The target is the aspartate/homoserine dehydrogenase NAD-binding domain-containing protein from Gammaproteobacteria, shown here as a sequence that may be one domain of it.

Target sequence: MADDTVNGDIRVALVGLGEIGELFAEMLLEQTQVKNAPVKIVAVADRHLDSPIALGFAQNNIPVFEDALDLVDLGDKVDIIFNLTENPSVDVSMNLRLMKNKNRHTVIVPVMVAKLLQVFFAD

Starting minibinder sequence: QESRKERRKKIAAEILERLQELEKKAEDADDDELEELAIATSSYVRALEALLEIMFAFKGIKPNKKKIEELAQEILKNEDFLEALEKAIKNQ

Predicted complex (target, then binder):
């Protein structure tokens, strides 16, 4: 089955909805509220499922998981996972799970690269 | 009172420093350490590709995976990582 379609958005997921994650999510939501936005948030993970931002995602039918590895287990439904926790052991865990799952598609983005992306959009 | 340009430079320097640290550790690593270091390095390469893909998509440019992979490698080889990245984004 060919999955090379122009109508496929870049499907991203966010890990960590703390201070960095909240700012990143707000930026991304602003960029994706326009018509035909090329990026779509498809899932998030945070240890605090009852936080206002986590509840906001759930209200908009975006799954909220407690465990970042649940995002990895979504398989080819997620193109990019941003690790916004500042905890590099989360990067390691997710990459190891990708290898275990034989997933060569999904990309884990370390927080420093996510911050760089955010600053480019702030322009 | 840090400008956006200064923030980009600071973040880019941190990324480059991390990559140089991984390269330095690889010089004296055993086989298990080399595997972990290769995963960490590959993660940054893949993440740079993801950043480019997103930036191009917001410009209405259809991602060409091979081109993105080539650009990421060229950017990472450039001594001025941020300037190379900015030019790649601007030129397309």
């Amino acid at each position: 089955m060919a999955d090379d379609t122009v109508n496929g958005d870049i499907r991203v997921a966010l890990v960590g909805l703390g201070e960095i994650g909240e700012l990143f999510a707000e930026m991304l939501l602003e960029q994706t509220q326009v018509k035909n936005a090329p990026v779509k948030i498809v899932a998030v993970a945070d240890r605090h499922l009852d936080s206002p931002i986590a509840l906001g995602f759930a209200q908009n039918n975006i799954p909220v998981f407690e465990d970042a590895l649940d995002l990895v287990d979504l398989g080819d439904k997620v193109d990019i996972i941003f690790n916004l926790t500042e905890n590099p052991s989360v990067d390691v865990s997710m990459n190891l799970r990708l290898m275990k799952n034989k997933n060569r598609h999904t990309v884990i983005v370390p927080v420093m690269v996510a911050k760089l992306l955010q600053v480019f959009f702030a322009d | 009172q840090e400008s956006r340009k200064e923030r980009r430079k600071k973040i880019a320097a941190e990324i480059l420093e991390r990559l140089q640290e991984l390269e330095k550790k690889a010089e004296d690593a055993d086989d298990d350490e080399l595997e972990e270091l290769a995963i960490a390095t590959s993660s940054y390469v893949r993440a740079l590709e993801a950043l480019l893909e997103i930036m191009f998509a917001f410009k209405g440019i259809k991602p060409n995976k091979k081109k993105i992979e080539e650009l990421a490698q060229e950017i990472l080889k450039n001594e001025d990582f941020l300037e190379a990245l900015e030019k790649a984004i601007k030129n397309q």

Every structure and every verdict below was computed, with predicted interface quality deciding the outcomes; nobody measured an affinity.

The first variant changed four residues of the starting design, which was the running best at that point. Were the binder to take on R7->M/S43->Y/R46->E/A57->G, the predicted result would be a large loss of binding. In the starting design, R7 on helix 1 packed against the target's V119. On helix 2, S43 sat loosely near N95, I108 and P110, R46 hydrogen-bonded to the backbone of H105 and packed on V107, and A57 touched P38. With the edits, the model could no longer place the binder with confidence, so there are no new contacts to compare. R46->E reversed a charge at a hydrogen-bonding position, which may have hurt, but the four edits can't be separated. The starting design stayed in place.

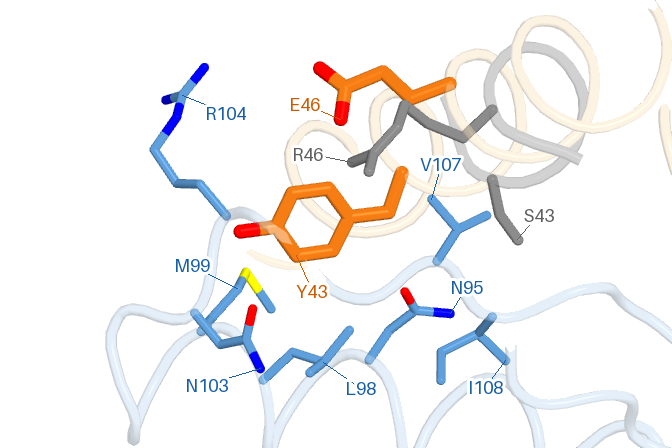
Close-up of S43->Y/R46->E, with the old side chains in gray, the new ones in orange and target residues including N95, R104, V107 and I108 in blue. Each close-up shows one of several predicted models, with close polar atoms joined by dashes; the text counts only contacts that most of the models share.

The next variant made gentler swaps. Versus the running best, I11->V/E14->Q/R46->K/K62->R was predicted to bind about equally well. On helix 1, I11 had packed on the target's M112, K115 and L116, and the shorter valine lost M112. E14 had also packed on M112, and glutamine met it only loosely. K46 lost the arginine's hydrogen bond to the H105 backbone and most of its hold on V107. In the loop after helix 2, K62 had made no steady contact, while R62 hydrogen-bonded to the backbone of G8 and packed on I10. That gain perhaps offset the losses. The edits were not carried forward.

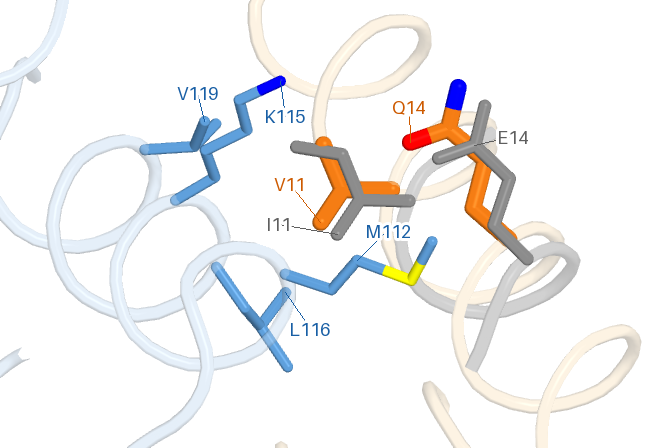
Close-up of I11->V/E14->Q beside the target's M112, K115, L116 and V119.

Then came a single edit on helix 4. Here is the computed call for L82->R: binding is down, and by a large margin. L82 had packed its greasy side chain on the target's F120, an aromatic residue. The arginine found no steady partner on the target. Contacts also disappeared elsewhere: R7 to V119, R8 to F120 and E53 to I10. The likely reason is that a charged side chain is a poor substitute for a nonpolar one beside F120. The running best kept its leucine.

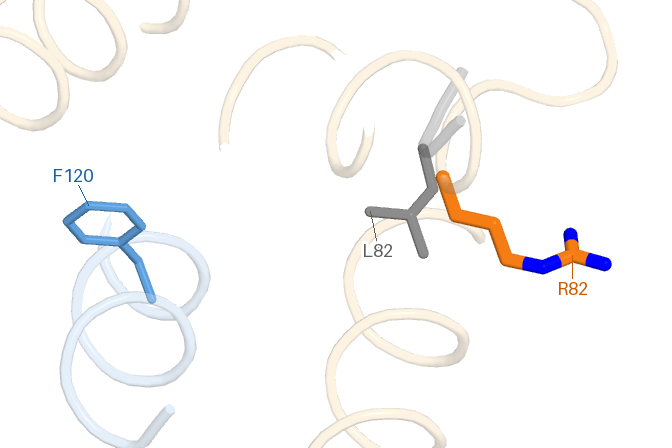
Close-up of L82->R beside the target's F120.

Another single edit went into the middle of helix 2. L51->W / the target: favorable, by prediction. L51 had packed on the target's V113, L116 and L117. The tryptophan kept all three and reached F120 as well. R4 on helix 1 gained a salt bridge with D123, although R7 let go of V119, F81 of L116 and L85 of F120. The wider aromatic surface probably suited this greasy patch, outweighing the contacts lost around it. This variant became the new running best, so W51 was carried forward.

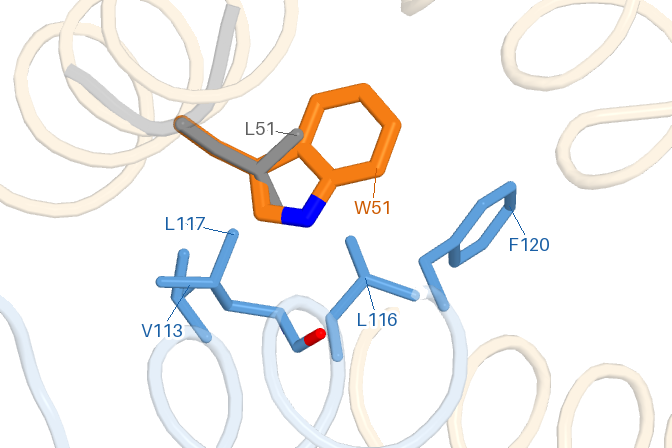
Close-up of L51->W beside the target's V113, L116, L117 and F120.

The following variant returned to position 82. Were the binder to take on L82->I, the predicted result would be a loss of binding. Leucine had packed firmly on F120, whereas isoleucine touched L116 and F120 only lightly. Its neighbors compensated in part, with F81 packing on L116 and L85 on F120. Both residues are greasy and have the same number of atoms, so the difference probably lies in their shape, with the branch sitting closer to the helix in isoleucine. L82 stayed.

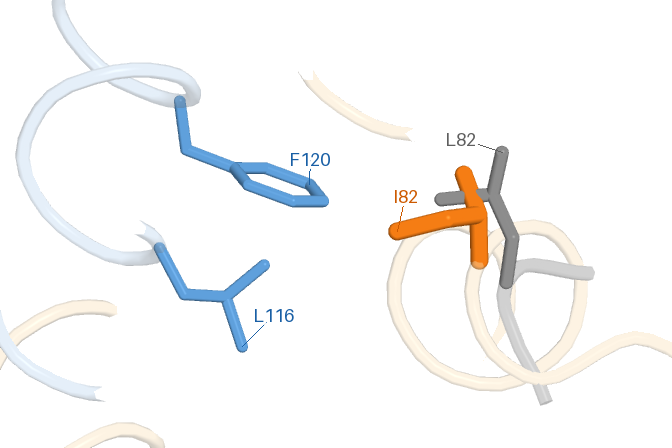
Close-up of L82->I beside the target's L116 and F120.

Attention moved to the start of helix 1. Versus the running best, R4->F was predicted to bind about equally well. R4 had packed on the target's D123 and formed a salt bridge with it. Phenylalanine gave up that charge pairing but packed on both A122 and D123. The added nonpolar contact may have made up for the lost salt bridge. With nothing gained overall, R4 remained.

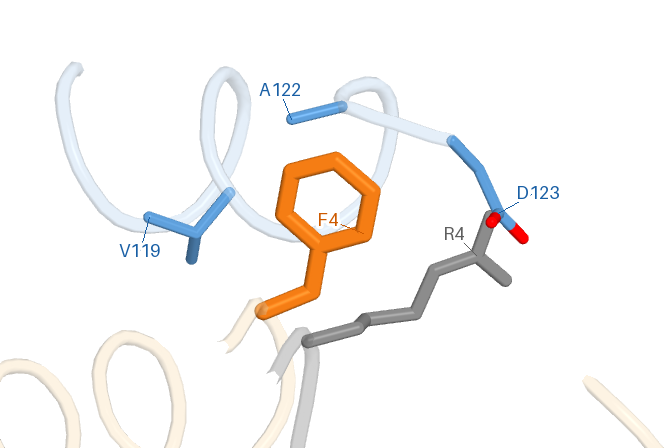
Close-up of R4->F beside the target's V119, A122 and D123.

Next was a swap near the start of helix 2. Here is the computed call for I39->M: binding is flat. I39 had packed on the target's N95 and M99, while M39 kept only M99. Nearby, A47 picked up a contact with P110. Methionine is also nonpolar and similar in size, which probably explains why so little changed. The running best kept I39.

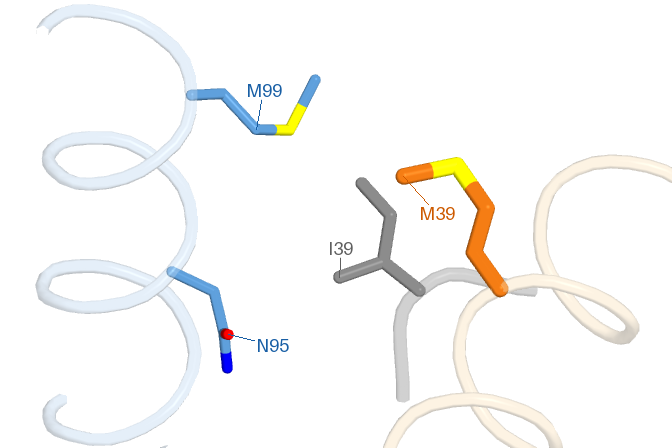
Close-up of I39->M beside the target's N95 and M99.

A four-part variant followed. I11->E/S43->Q/Y44->F/A47->W / the target: strongly unfavorable, by prediction. E11 held the isoleucine's contacts with K115, L116 and V119, and Q43 stayed loosely near N95. Y44 had packed on P110 and V113, but F44 lost steady contact with the target. A47 had packed on V109 and V113. The far larger W47 packed on P110, M112 and V113 and hydrogen-bonded to the backbone of I108. R4, I54 and F58 each lost a contact elsewhere. The bulky tryptophan may have displaced its neighbors, though the edits were not tested apart. None was kept.

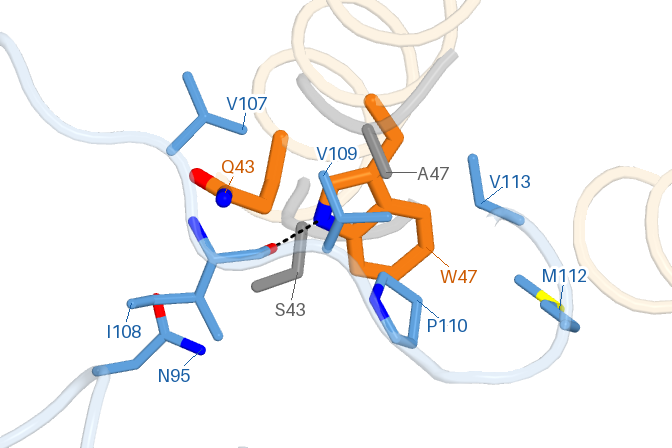
Close-up of S43->Q/A47->W beside target residues including N95, I108, P110 and V113.

Another set of four came next. Were the binder to take on I15->T/I39->G/A47->F/E86->G, the predicted result would be a large loss of binding. In the running best, I15 on helix 1 packed on the target's M112, V113 and L116, I39 on N95 and M99, A47 on V109 and V113, and E86 on helix 4 against F120. The edited binder had no reliably modelled position on the target. Three of the edits trimmed side chains or made them more polar, which may have weakened the packing, but the blame can't be divided. The running best was unchanged.

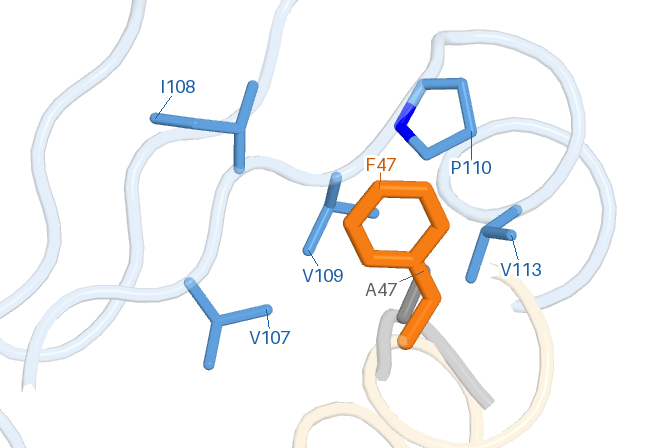
Close-up of A47->F beside the target's V107, I108, V109, P110 and V113.

The next variant again altered several positions. Versus the running best, R7->K/E36->R/S43->L/K62->R was predicted to bind about equally well. K7 packed on V119, which R7 had only grazed. Neither E36 nor R36 made steady contact with the target. L43 packed on N95, where serine had been loose, and R62 hydrogen-bonded to the backbone of G8 and packed on I10. A47 also gained P110. The contacts improved on paper without improving the verdict, and they don't show why. The edits were left behind.

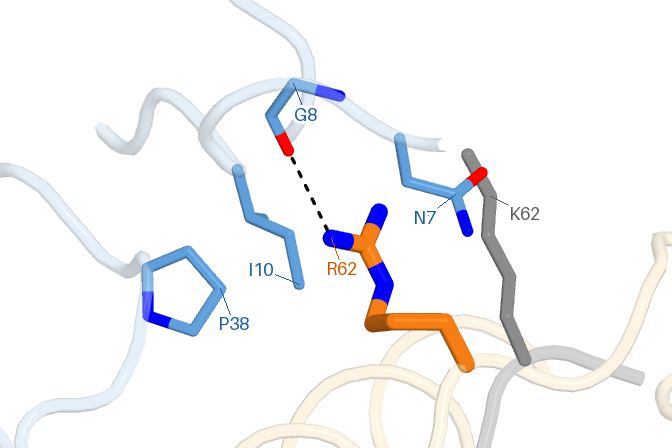
Close-up of K62->R beside the target's N7, G8, I10 and P38.

Position 15 was then tested alone. Here is the computed call for I15->Y: binding is down. I15 had packed on M112, V113 and L116, but the tyrosine kept only V113. On helix 2, Y44 lost its own contact with V113. The larger, partly polar ring was probably a poor fit for a spot that isoleucine had filled. I15 stayed.

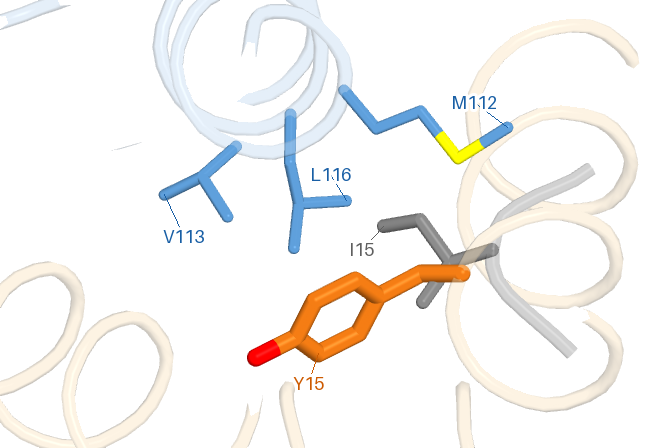
Close-up of I15->Y beside the target's M112, V113 and L116.

Four positions changed together in the next variant. R4->K/I11->L/W51->F/M55->L / the target: unfavorable, by prediction. K4 swapped the salt bridge with D123 for a hydrogen bond to the backbone of A122. L11 lost V119 but kept K115 and L116. F51 held all of the tryptophan's partners, V113, L116, L117 and F120, and L55 kept methionine's contacts with L117, F120 and F121. With so much retained, the contacts don't clearly account for the drop. The running best still carried W51.

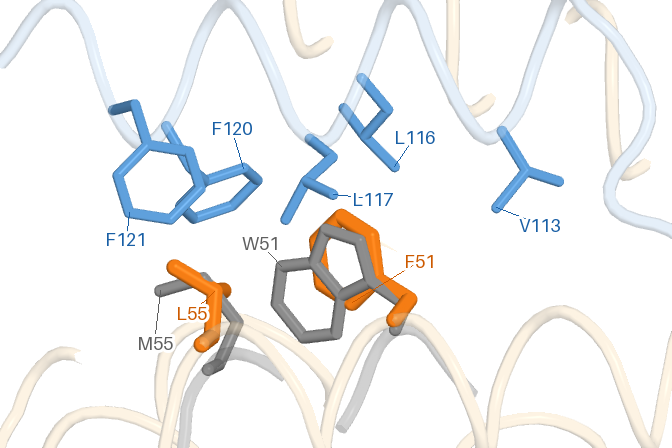
Close-up of W51->F/M55->L beside the target's V113, L116, L117, F120 and F121.

The next variant combined four edits along helix 2. Were the binder to take on S43->N/A47->G/W51->F/M55->V, the predicted result would be an improvement in binding. N43 formed a hydrogen bond with N95 and packed on P110, where serine had only hovered. G47 made looser contact with V109 and V113 than alanine had, and V55 kept F121 but gave up L117 and F120. F51 retained all of W51's partners. Elsewhere, I54 gained V39 and F58 gained T32, while R8 lost V119 and L85 lost L116. The polar pairing of N43 with N95 may have helped, but no single edit can claim the credit. All four were carried forward in the new running best.

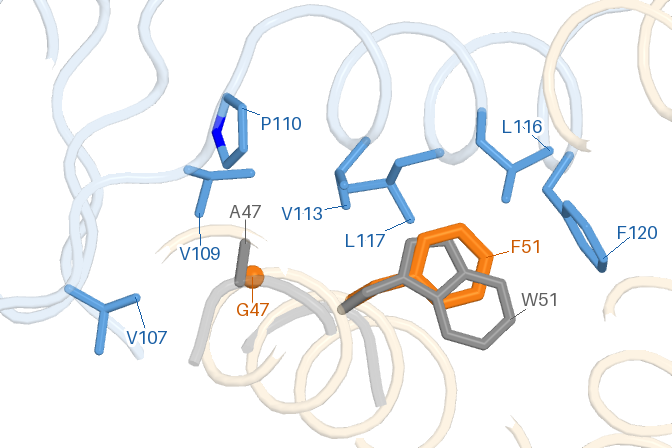
Close-up of A47->G/W51->F beside target residues including V109, V113, L116, L117 and F120.

From that design, another quartet was tried. Versus the running best, R8->L/N43->E/F51->L/L82->F was predicted to bind worse. L8 lost the arginine's hydrogen bond to the F120 backbone but packed on L116, V119 and F120. E43 kept the hydrogen bond with N95, yet sat close to D91, which carries the same negative charge. L51 lost F120, and F82 made no steady contact. R46 also lost its hydrogen bond to the H105 backbone. Repulsion between E43 and D91 may have contributed, among several possible causes. The running best stayed as it was.

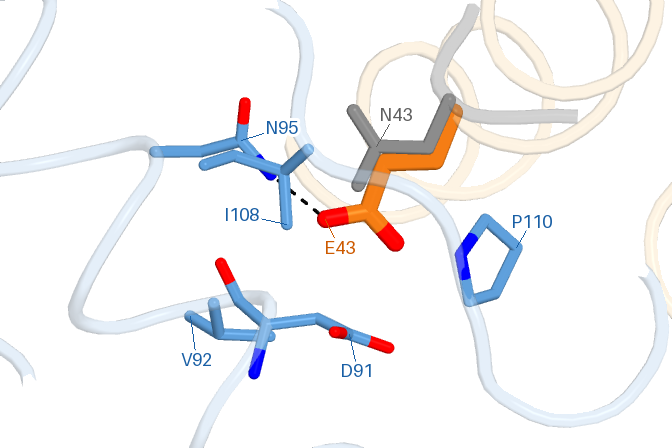
Close-up of N43->E beside the target's D91, V92, N95, I108 and P110.

The next variant touched both ends of the interface. Here is the computed call for R4->D/F51->Y/I54->V/V55->L: binding is down, and by a large margin. R4 had bonded to the backbone of F120 and A122 and formed a salt bridge with D123, whereas D4 placed a second negative charge near D123. Y51 lost F120. I54 had packed on V39, I80, F82 and L117, but V54 kept only L117. L55 added L117 to its contact with F121. The charge reversal at position 4 is a plausible contributor, though not an isolated one. None of these edits was kept.

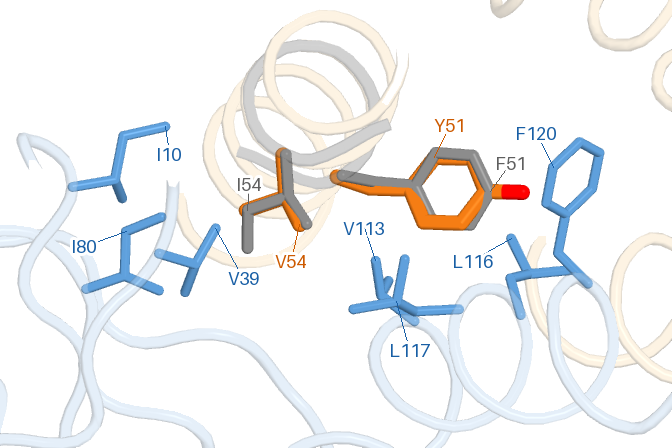
Close-up of F51->Y/I54->V beside target residues including V39, I80, L117 and F120.

Last came a small trim on helix 1. I15->V / the target: no real effect, by prediction. The shorter valine kept M112 but lost V113 and L116. R8 gained V119 and L85 gained L116, which may have balanced the loss. I15 was retained.

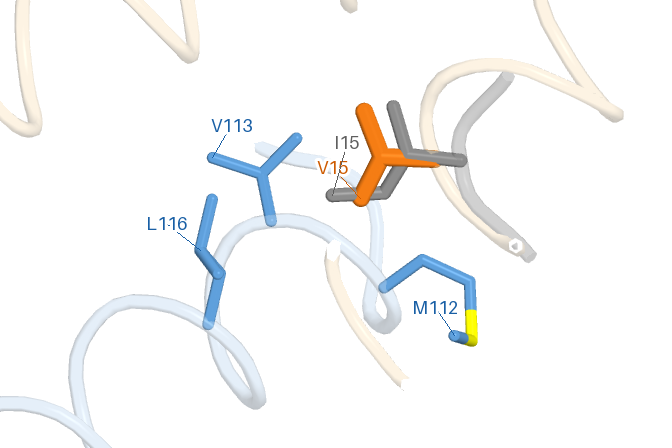
Close-up of I15->V beside the target's M112, V113 and L116.

The overall best was therefore the variant with N43, G47, F51 and V55, predicted to bind better than the starting design.

Final minibinder sequence: QESRKERRKKIAAEILERLQELEKKAEDADDDELEELAIATSNYVRGLEAFLEIVFAFKGIKPNKKKIEELAQEILKNEDFLEALEKAIKNQ

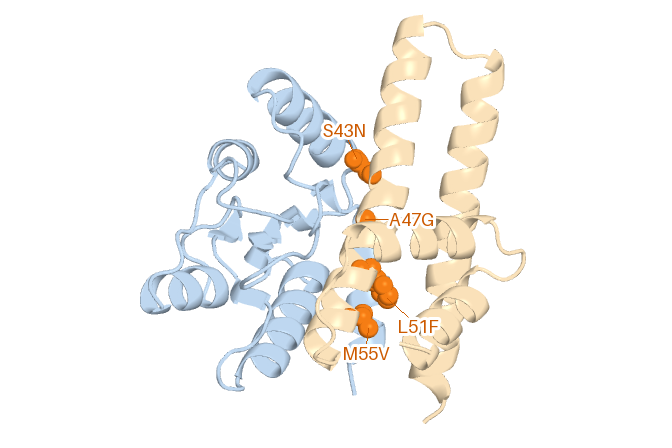
The whole final complex, with the target in pale blue, the binder in pale orange and the side chains that differ from the start as orange spheres.

What this target wants, as far as the predictions go, is a binder that covers its greasy patch of V113, L116, L117, F120 and F121. Position 51 is central. Tryptophan beat leucine there on its own, and phenylalanine made the same contacts in the best design, though it also appeared in a losing set. Leucine is favored at 82, since both arginine and isoleucine did worse alone. Position 15 suits isoleucine or valine, but not tyrosine. Position 39 accepts isoleucine or methionine.

Around that core, the evidence is softer because edits came together. Asparagine at 43, paired with N95, belonged to the winning set, while glutamate there came close to D91 in a losing one. A small residue at 47 looks safer than tryptophan or phenylalanine, both of which appeared in heavily losing sets. Isoleucine at 54 reaches several greasy target residues that valine missed. Arginine at 46 bonds to the target's backbone near H105; lysine was tolerated in a neutral set, but glutamate was part of a failed one. At position 4, arginine pairs with D123 and phenylalanine did equally well, while aspartate looks risky. The predictions favor avoiding charge against F120, extra negative charge near D91 or D123, and bulk where a small side chain already fits.